# Side-chain chemistry of a minibinder against UPF0225 protein AUJ55_09995

A binder for this site on the bacterial UPF0225 protein AUJ55_09995 must cover aromatic and aliphatic side chains that lie among both acidic and basic ones. Shielding nonpolar surface from water is favorable, whereas burying a charge without a partner is costly.

Target sequence: MNDIAPPAPLCPCGSGLALADCCKPYLSGARDAPTARALMRSRYTAYVLLDESYLLKSWHSTTRPKTLGLQEDRRIEWLGLTVEGWEDGEPESERGVVTFTARFKVGDKREQIREASRFLREEGAWRYLDGTMLPPTTASKEAKTGRNDPCPCGSGKKFKRCCGG

Starting minibinder, 70 residues: MTKEEALEIIDKMIEAKKDTYEGVNSYPDDLSLLREKILKLNDEDAIDIFRVYLWFGNPDYLRDFLEFRR

In silico complex, binder last:
């Protein structure tokens, strides 16, 4: 067998980074997400990995449900995440909005949710508050993506796909 | 939860949006399309798709769904 080791699994959030270098530190509790969009990516990854405790922990206390019933969605297959843009949500911000499309399927039925999600700081950490469902779009890039600045995947200032890259 | 219970929740979401100027339920057309989609699906698909929609948006509807099932 050719013993080139397979690459580490990519993060489900679509950043292009390995899971271990993207959302895993947040999911494990080793680090807090530094931006609202990093939190949003980590919450998507938590849905993919069925990590209900992370979803509840990262939910703002005023809107957090007691349970999600996540174990009951055995038929949901997540197909991808596209971060379309954001407002605020930087490490020094108190609030943020992230707009995204998440794609999934149930059986052979392909579906998507597009949402503008609100995030607030609570006890120093970013938390998901709620969101506004948006109609589908063919291609809207509301965030001003500089030619050499933020990665189109919504990673931040660097040319790299995520802030830590 | 049954498909008819899900449709009932969607109808509440649509009605709530008629009274808002902005906020979580700002586009009734998407909820109406969701309702039409749910109506055409078999019960199992309808519930599984609707549950994903409840995880997003206005968390009051997720709480209503959970209490409705009690």
């Amino acid at each position: 067998m050719n013993d080139i080791a397979p690459p580490a699994p990519l993060c489900p959030c679509g950043s292009g980074l390995a899971l271990a270098d993207c959302c895993k530190p947040y999911l494990s509790g080793a680090r807090d997400a530094p931006t609202a969009r990093a939190l949003m990516r980590s919450r998507y990854t938590a849905y993919v990995l069925l990590d209900e405790s992370y979803l509840l922990k990262s939910w703002h206390s005023t809107t957090r449900p007691k349970t999600l019933g996540l174990q009951e969605d055995r038929r949901i297959e997540w197909l991808g995440l596209t971060v379309e843009g954001w407002e605020d949500g930087e490490p020094e911000s108190e609030r943020g909005v992230v707009t995204f499309t998440a794609r999934f399927k149930v059986g052979d039925k392909r579906e998507q949710i597009r949402e503008a999600s609100r995030f607030l700081r609570e006890e120093g950490a970013w938390r998901y508050l709620d969101g506004t469902m948006l109609p589908p779009t063919t291609a809207s890039k509301e965030a001003k993506t500089g030619r050499n600045d933020p990665c189109p995947c919504g990673s931040g200032k660097k040319f790299k796909r995520c802030c830590g890259g | 939860m049954t498909k008819e219970e899900a449709l009932e929740i969607i109808d509440k979401m649509i009605e709530a949006k008629k009274d808002t100027y902005e906020g979580v339920n700002s586009y009734p057309d998407d909820l109406s399309l969701l309702r039409e989609k749910i109506l055409k699906l078999n019960d199992e698909d309808a519930i599984d798709i609707f549950r994903v929609y409840l995880w997003f948006g206005n968390p009051d509807y997720l709480r209503d769904f959970l209490e409705f099932r009690r």

All structures and outcomes here are computed predictions, not laboratory measurements. At the start, the binder's third helix lies against the target's strands and the stretch from Leu68 to Ile76. The following loop meets target Glu115 and Gly131, and the fourth helix reaches target Thr63 and Pro65. Each design makes one replacement in the incumbent, the best binder so far, and is compared with it.

## The third and fourth helices

With Pro59His installed, the binder is predicted to be about equivalent to the starting sequence. Proline, in the fourth helix, rests against target Thr63 and Asp130, while histidine meets target Trp59 instead. Binder Tyr27 loses contact with target Thr132, and binder Gly57 loses its backbone hydrogen bond with target Gly131. The gain may offset the losses, and the starting sequence remains the incumbent.

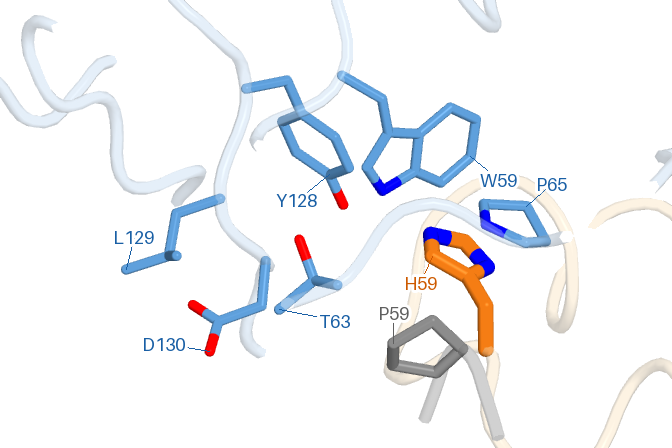
Pro59His, with the old side chain in gray, the new one in orange, and target residues including Trp59, Thr63 and Asp130 in blue. Dashes in these pictures mark polar contacts in a single prediction; the discussion ignores those that don't recur across predictions.

The binder bearing Trp55Arg is expected to stick to the target better than the incumbent. In the third helix, tryptophan lies against target Tyr47, Leu68, Leu70 and Asp73 and hydrogen-bonds to the Leu68 backbone. Arginine preserves that bond and the nonpolar contacts while forming a salt bridge with Asp73. Binder Tyr53 also gains a hydrogen bond to target Glu111. Arginine's hydrocarbon stem and charged tip plausibly suit a nonpolar patch bordered by an acid. The replacement is carried forward.

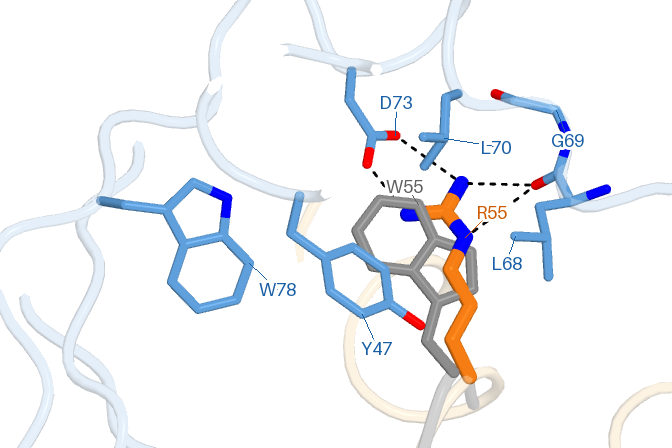
Trp55Arg among target Tyr47, Leu68, Leu70 and Asp73.

Glu44Asp seems to leave predicted affinity intact. Glutamate, early in the third helix, lies along target Arg75 and forms a salt bridge with it, whereas the shorter aspartate only grazes it. Binder Asp45 and Asp48 also pair with Arg75, which may make this bridge dispensable. The incumbent keeps Glu44.

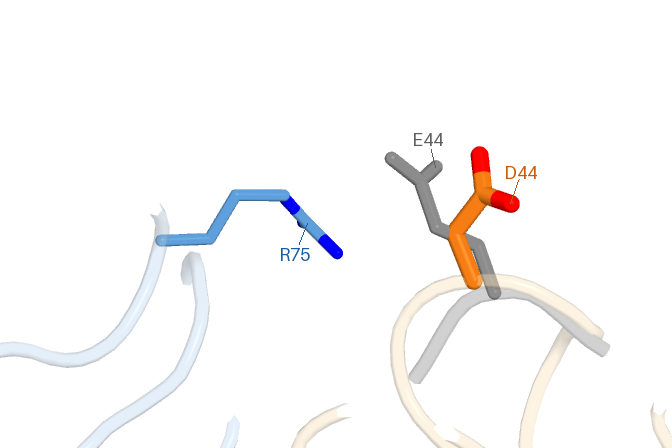
Glu44Asp beside target Arg75.

The Arg55Met variant appears, as modelled, to bind far less strongly than the incumbent. Methionine touches target Tyr47, Leu70 and Asp73, and its backbone hydrogen-bonds to Tyr47. Its neutral side chain, however, supplies neither the salt bridge to Asp73 nor the hydrogen bond to target Leu68. These losses probably outweigh new contacts elsewhere, including a hydrogen bond from the binder's Gly57 backbone to target Tyr128. Arg55 stays.

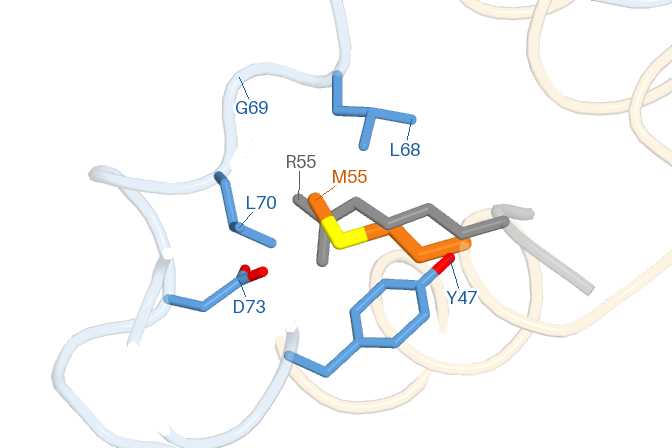
Arg55Met with target Tyr47, Leu68, Leu70 and Asp73.

With Arg55Ile installed, the design is predicted to prove a far inferior binder. The short, branched side chain contacts only target Tyr47, to which its backbone also hydrogen-bonds. Binder Tyr53 and Gly57 lose their hydrogen bonds to target Glu111 and Glu115, respectively. Together with methionine, this suggests that position 55 needs reach and a hydrogen-bond donor, which tryptophan and arginine both offer. The incumbent stands.

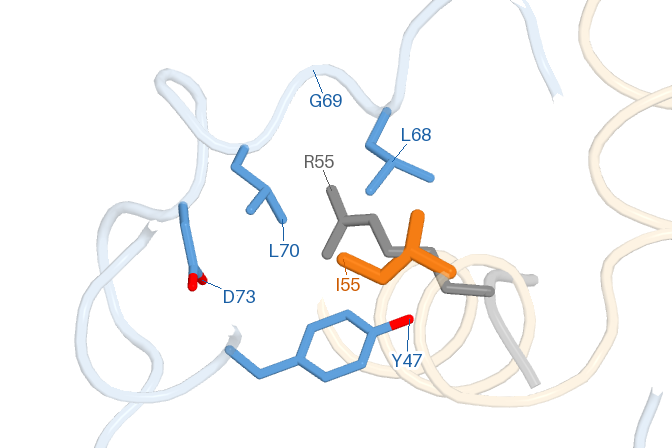
Arg55Ile with target Tyr47, Leu68, Leu70 and Asp73.

The binder bearing Ile49Val is computed to hold the target far more weakly than the incumbent. Valine is one methylene group smaller, yet it touches the same target strand residues, Val106 and Glu111, from the third helix. Binder Tyr53 loses its hydrogen bond to Glu111, while binder Asp30 gains contact with target Met133. Looser packing is possible, but the contacts do not explain so large a drop. Ile49 is retained.

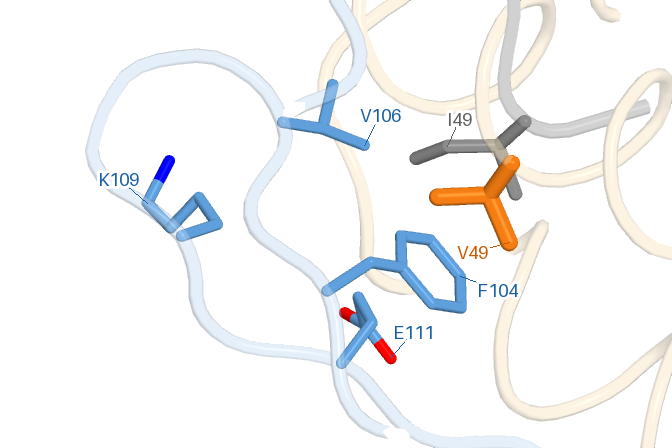
Ile49Val facing target Phe104, Val106, Lys109 and Glu111.

Pro59Thr seems to diminish predicted affinity. Threonine exchanges proline's packing against target Thr63 and Asp130 for contact with target Trp59 and a hydrogen bond to the Thr63 backbone. Target Leu68 gains contact with binder Leu66 but loses its packing against binder Arg55. The fourth helix may sit differently without proline's rigid ring, and the replacement is dropped.

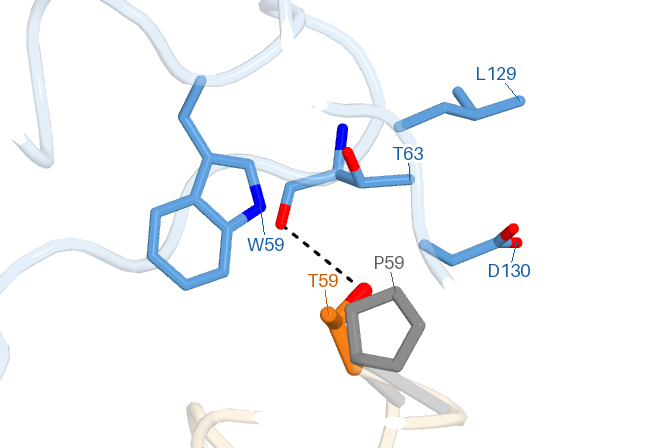
Pro59Thr near target Trp59, Thr63, Leu129 and Asp130.

In the prediction, the Pro59Tyr variant binds less strongly than the incumbent. Tyrosine keeps contact with target Thr63 but not Asp130. Binder Asn58 gains a backbone hydrogen bond with target Gly131, while binder Arg51 no longer lies against target Glu72. Histidine also gives up Asp130 at no evident cost, so that loss alone cannot explain the tyrosine or threonine result. Pro59 remains.

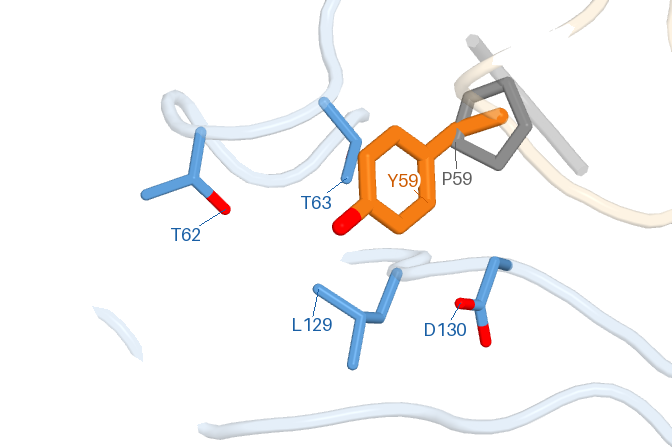
Pro59Tyr near target Thr62, Thr63, Leu129 and Asp130.

## The target's strands and nearby charges

With Asp48Phe installed, the design is expected to be an inferior binder. Aspartate, in the third helix, touches target Arg75 and Val106 and forms a salt bridge with the arginine. Phenylalanine touches both but cannot pair with the charge. Binder Ile49 gains contact with target Phe104, and binder Lys37 loses its packing against target Glu111. Nonpolar bulk apparently does not repay the missing bridge, and Asp48 stays.

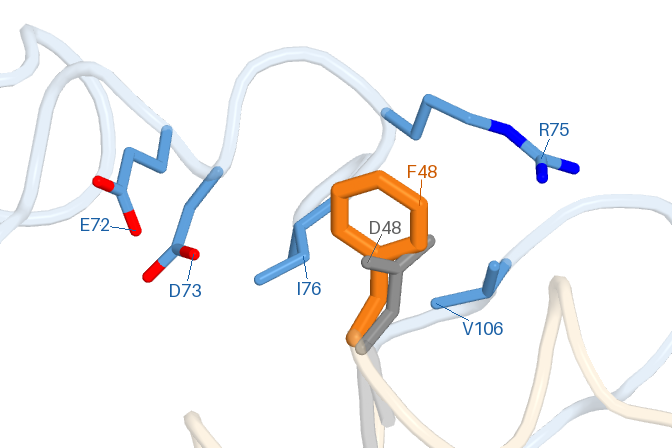
Asp48Phe with target Arg75, Ile76 and Val106.

The binder bearing Tyr53Val is predicted to stick less well than the incumbent. From the third helix, tyrosine covers target Ile113 and Met133 and hydrogen-bonds to target Glu111 and the Gln112 backbone. Valine retains only the Ile113 contact, probably because it is too short to reach other partners. Binder Arg51 gains a hydrogen bond to the backbone of target Glu72, but the design is set aside.

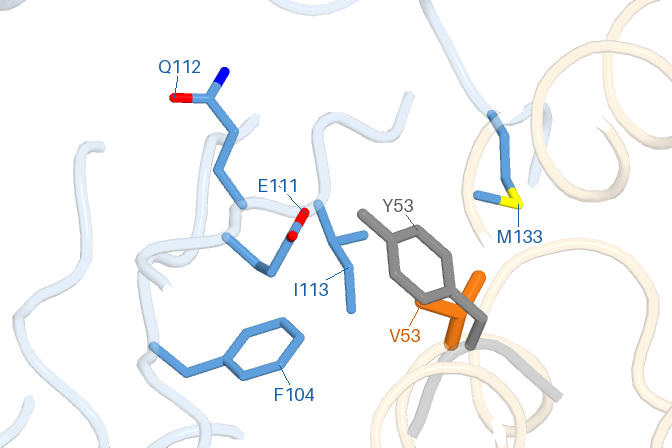
Tyr53Val opposite target Glu111, Gln112, Ile113 and Met133.

Gly57Ala seems to diminish computed affinity sharply. Glycine, in the loop after the third helix, uses its backbone to hydrogen-bond with target Glu115 and the backbone of target Gly131. Alanine loses these bonds and touches target Met133 instead. Nearby, binder Arg55 loses contact with target Tyr47 and gains a salt bridge with target Glu72. The added methyl group probably prevents the close approach or backbone shape that glycine allows. Gly57 is kept.

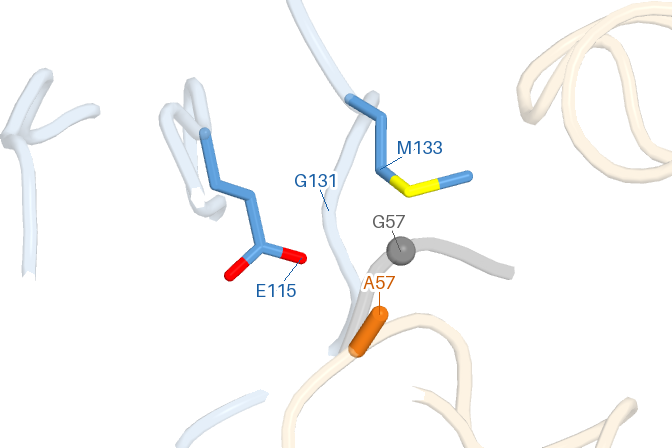
Gly57Ala beside target Glu115, Gly131 and Met133.

The Tyr53Leu variant appears, as modelled, to bind more strongly than the incumbent. Leucine gives up tyrosine's hydrogen bonds and its contact with target Met133, but keeps target Ile113 and reaches target Phe104. Binder Arg55 loses contact with target Leu70, and binder Arg51 gains the same backbone hydrogen bond seen with valine. Since valine misses Phe104, the fit against that ring is the likelier source of the gain. Leu53 joins Arg55 in the new incumbent.

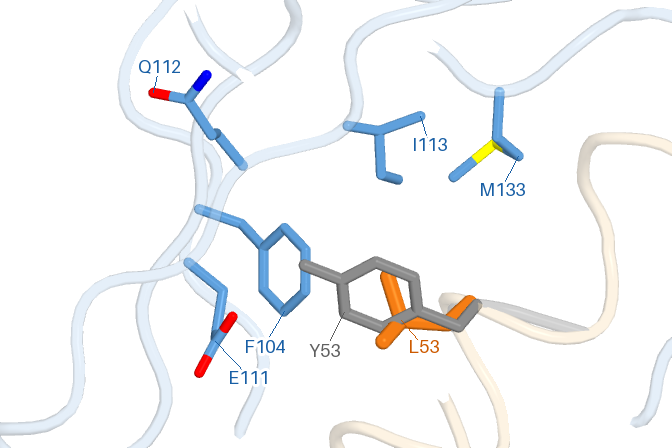
Tyr53Leu opposite target Phe104, Glu111, Ile113 and Met133.

## The periphery and center of the contact face

With Asp60Thr installed, the binder is predicted to be inferior to the incumbent. Neither residue makes a steady target contact from this fourth-helix position. Elsewhere, binder Arg55 touches target Leu70 again, and binder Phe56 gains contact with target Trp78. These contacts do not account for the decline, and Asp60 stays.

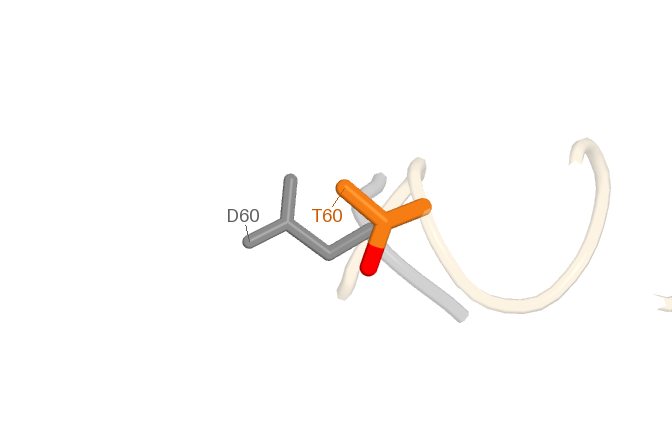
Asp60Thr, with no target residue close enough to be drawn.

The binder bearing Asp48Ser is expected to stick far worse than the incumbent. Serine still touches target Val106 but loses both the salt bridge and the packing with target Arg75. Binder Arg55 and Phe56 gain the same contacts as in the preceding design. Phenylalanine, which keeps the packing, costs less in an earlier incumbent, so both charge and contact with Arg75 probably matter. Asp48 is retained.

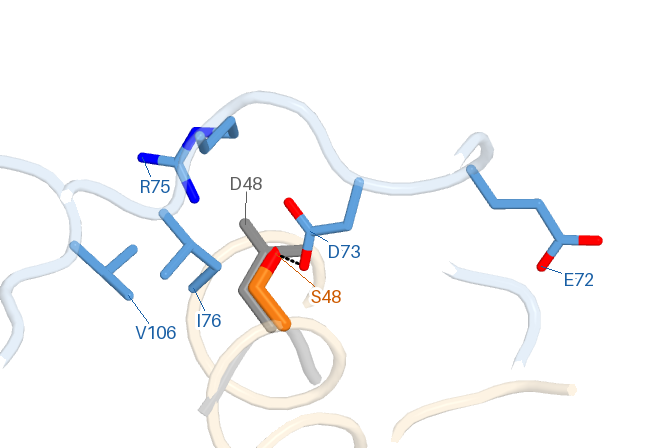
Asp48Ser with target Arg75, Ile76 and Val106.

Pro28Ile seems to enhance predicted affinity. Neither side chain steadily touches the target from this position in the second helix, and no contact changes elsewhere, so the interface offers no explanation. Isoleucine restores the backbone amide hydrogen that proline lacks and could improve the binder's own helix or packing, although this is conjecture. The replacement is carried forward.

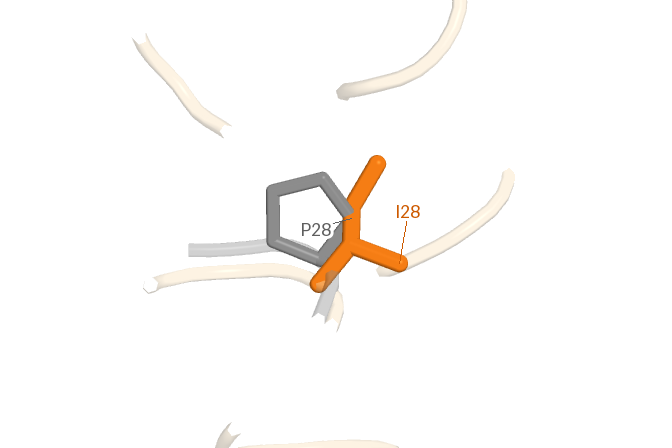
Pro28Ile, with no target residue near enough to appear.

In the prediction, the Phe56Leu variant binds far less strongly than the incumbent. Phenylalanine projects from the binder's loop into a pocket lined by target Tyr47, Phe100, Ile113 and Glu115. With leucine, the binder cannot be placed reliably on the target, so its contacts are unknown. The large, flat ring probably anchors the complex in a way that the smaller aliphatic group cannot. Phe56 stays.

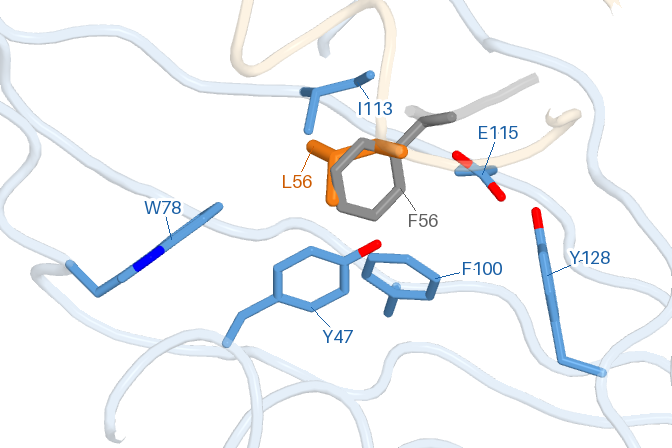
Phe56Leu with target Tyr47, Trp78, Phe100, Ile113 and Glu115.

With Asp60Thr installed, now alongside Ile28, the binder is predicted to be about equivalent to the incumbent. Position 60 again has no steady target partner before or after, and binder Lys37 loses its packing against target Glu111. The contacts do not show why this replacement is neutral here and harmful earlier. The incumbent is unchanged.

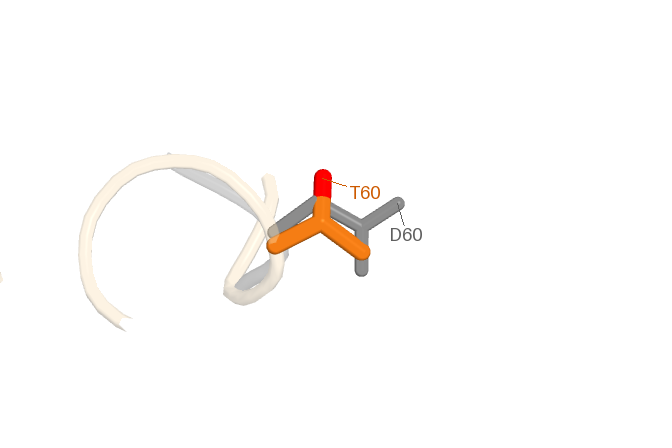
Asp60Thr in the Ile28 binder, with no target residue close enough to be drawn.

## The whole interface

The best design carries Pro28Ile, Tyr53Leu and Trp55Arg. It is predicted to bind far better than the starting minibinder, and its interface is modelled with confidence.

Final sequence: MTKEEALEIIDKMIEAKKDTYEGVNSYIDDLSLLREKILKLNDEDAIDIFRVLLRFGNPDYLRDFLEFRR

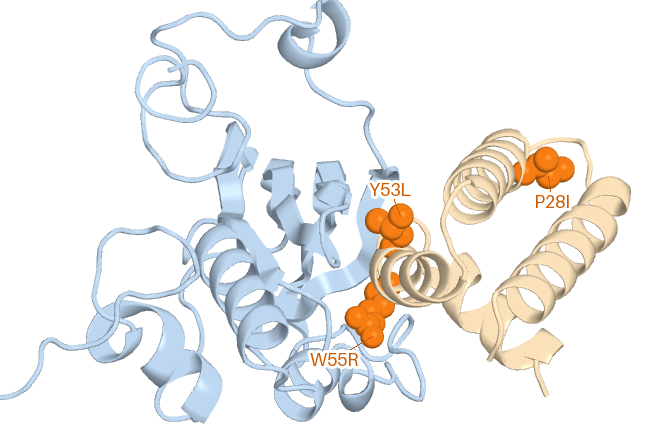
The final complex, with the target in pale blue, the binder in pale orange, and the side chains from Pro28Ile, Tyr53Leu and Trp55Arg as orange spheres.

The predictions favor an interface carried by the binder's third helix and the loop after it. Its center is nonpolar: binder Ile49, Val52 and Leu53 gather around target Phe104, while binder Phe56 sits against target Tyr47, Phe100 and Ile113. Size and shape appear to matter, since valine at 49 or 53 and leucine at 56 all weaken predicted binding. Position 57 favors glycine, which seems to let the loop backbone bond to target Glu115 and Gly131.

Around this center, the predictions favor matched charges. Binder position 55 does best with arginine, which bonds to the backbone of target Leu68 and pairs with target Asp73, and position 48 does best with aspartate facing target Arg75. Binder position 44 tolerates a shorter acid, nothing tried improves on Pro59 or Asp60, and isoleucine at 28 appears to help indirectly. The changes to avoid are trimming the central side chains until they no longer fill their sites, adding a side chain at 57, and removing the charge at 48 or 55.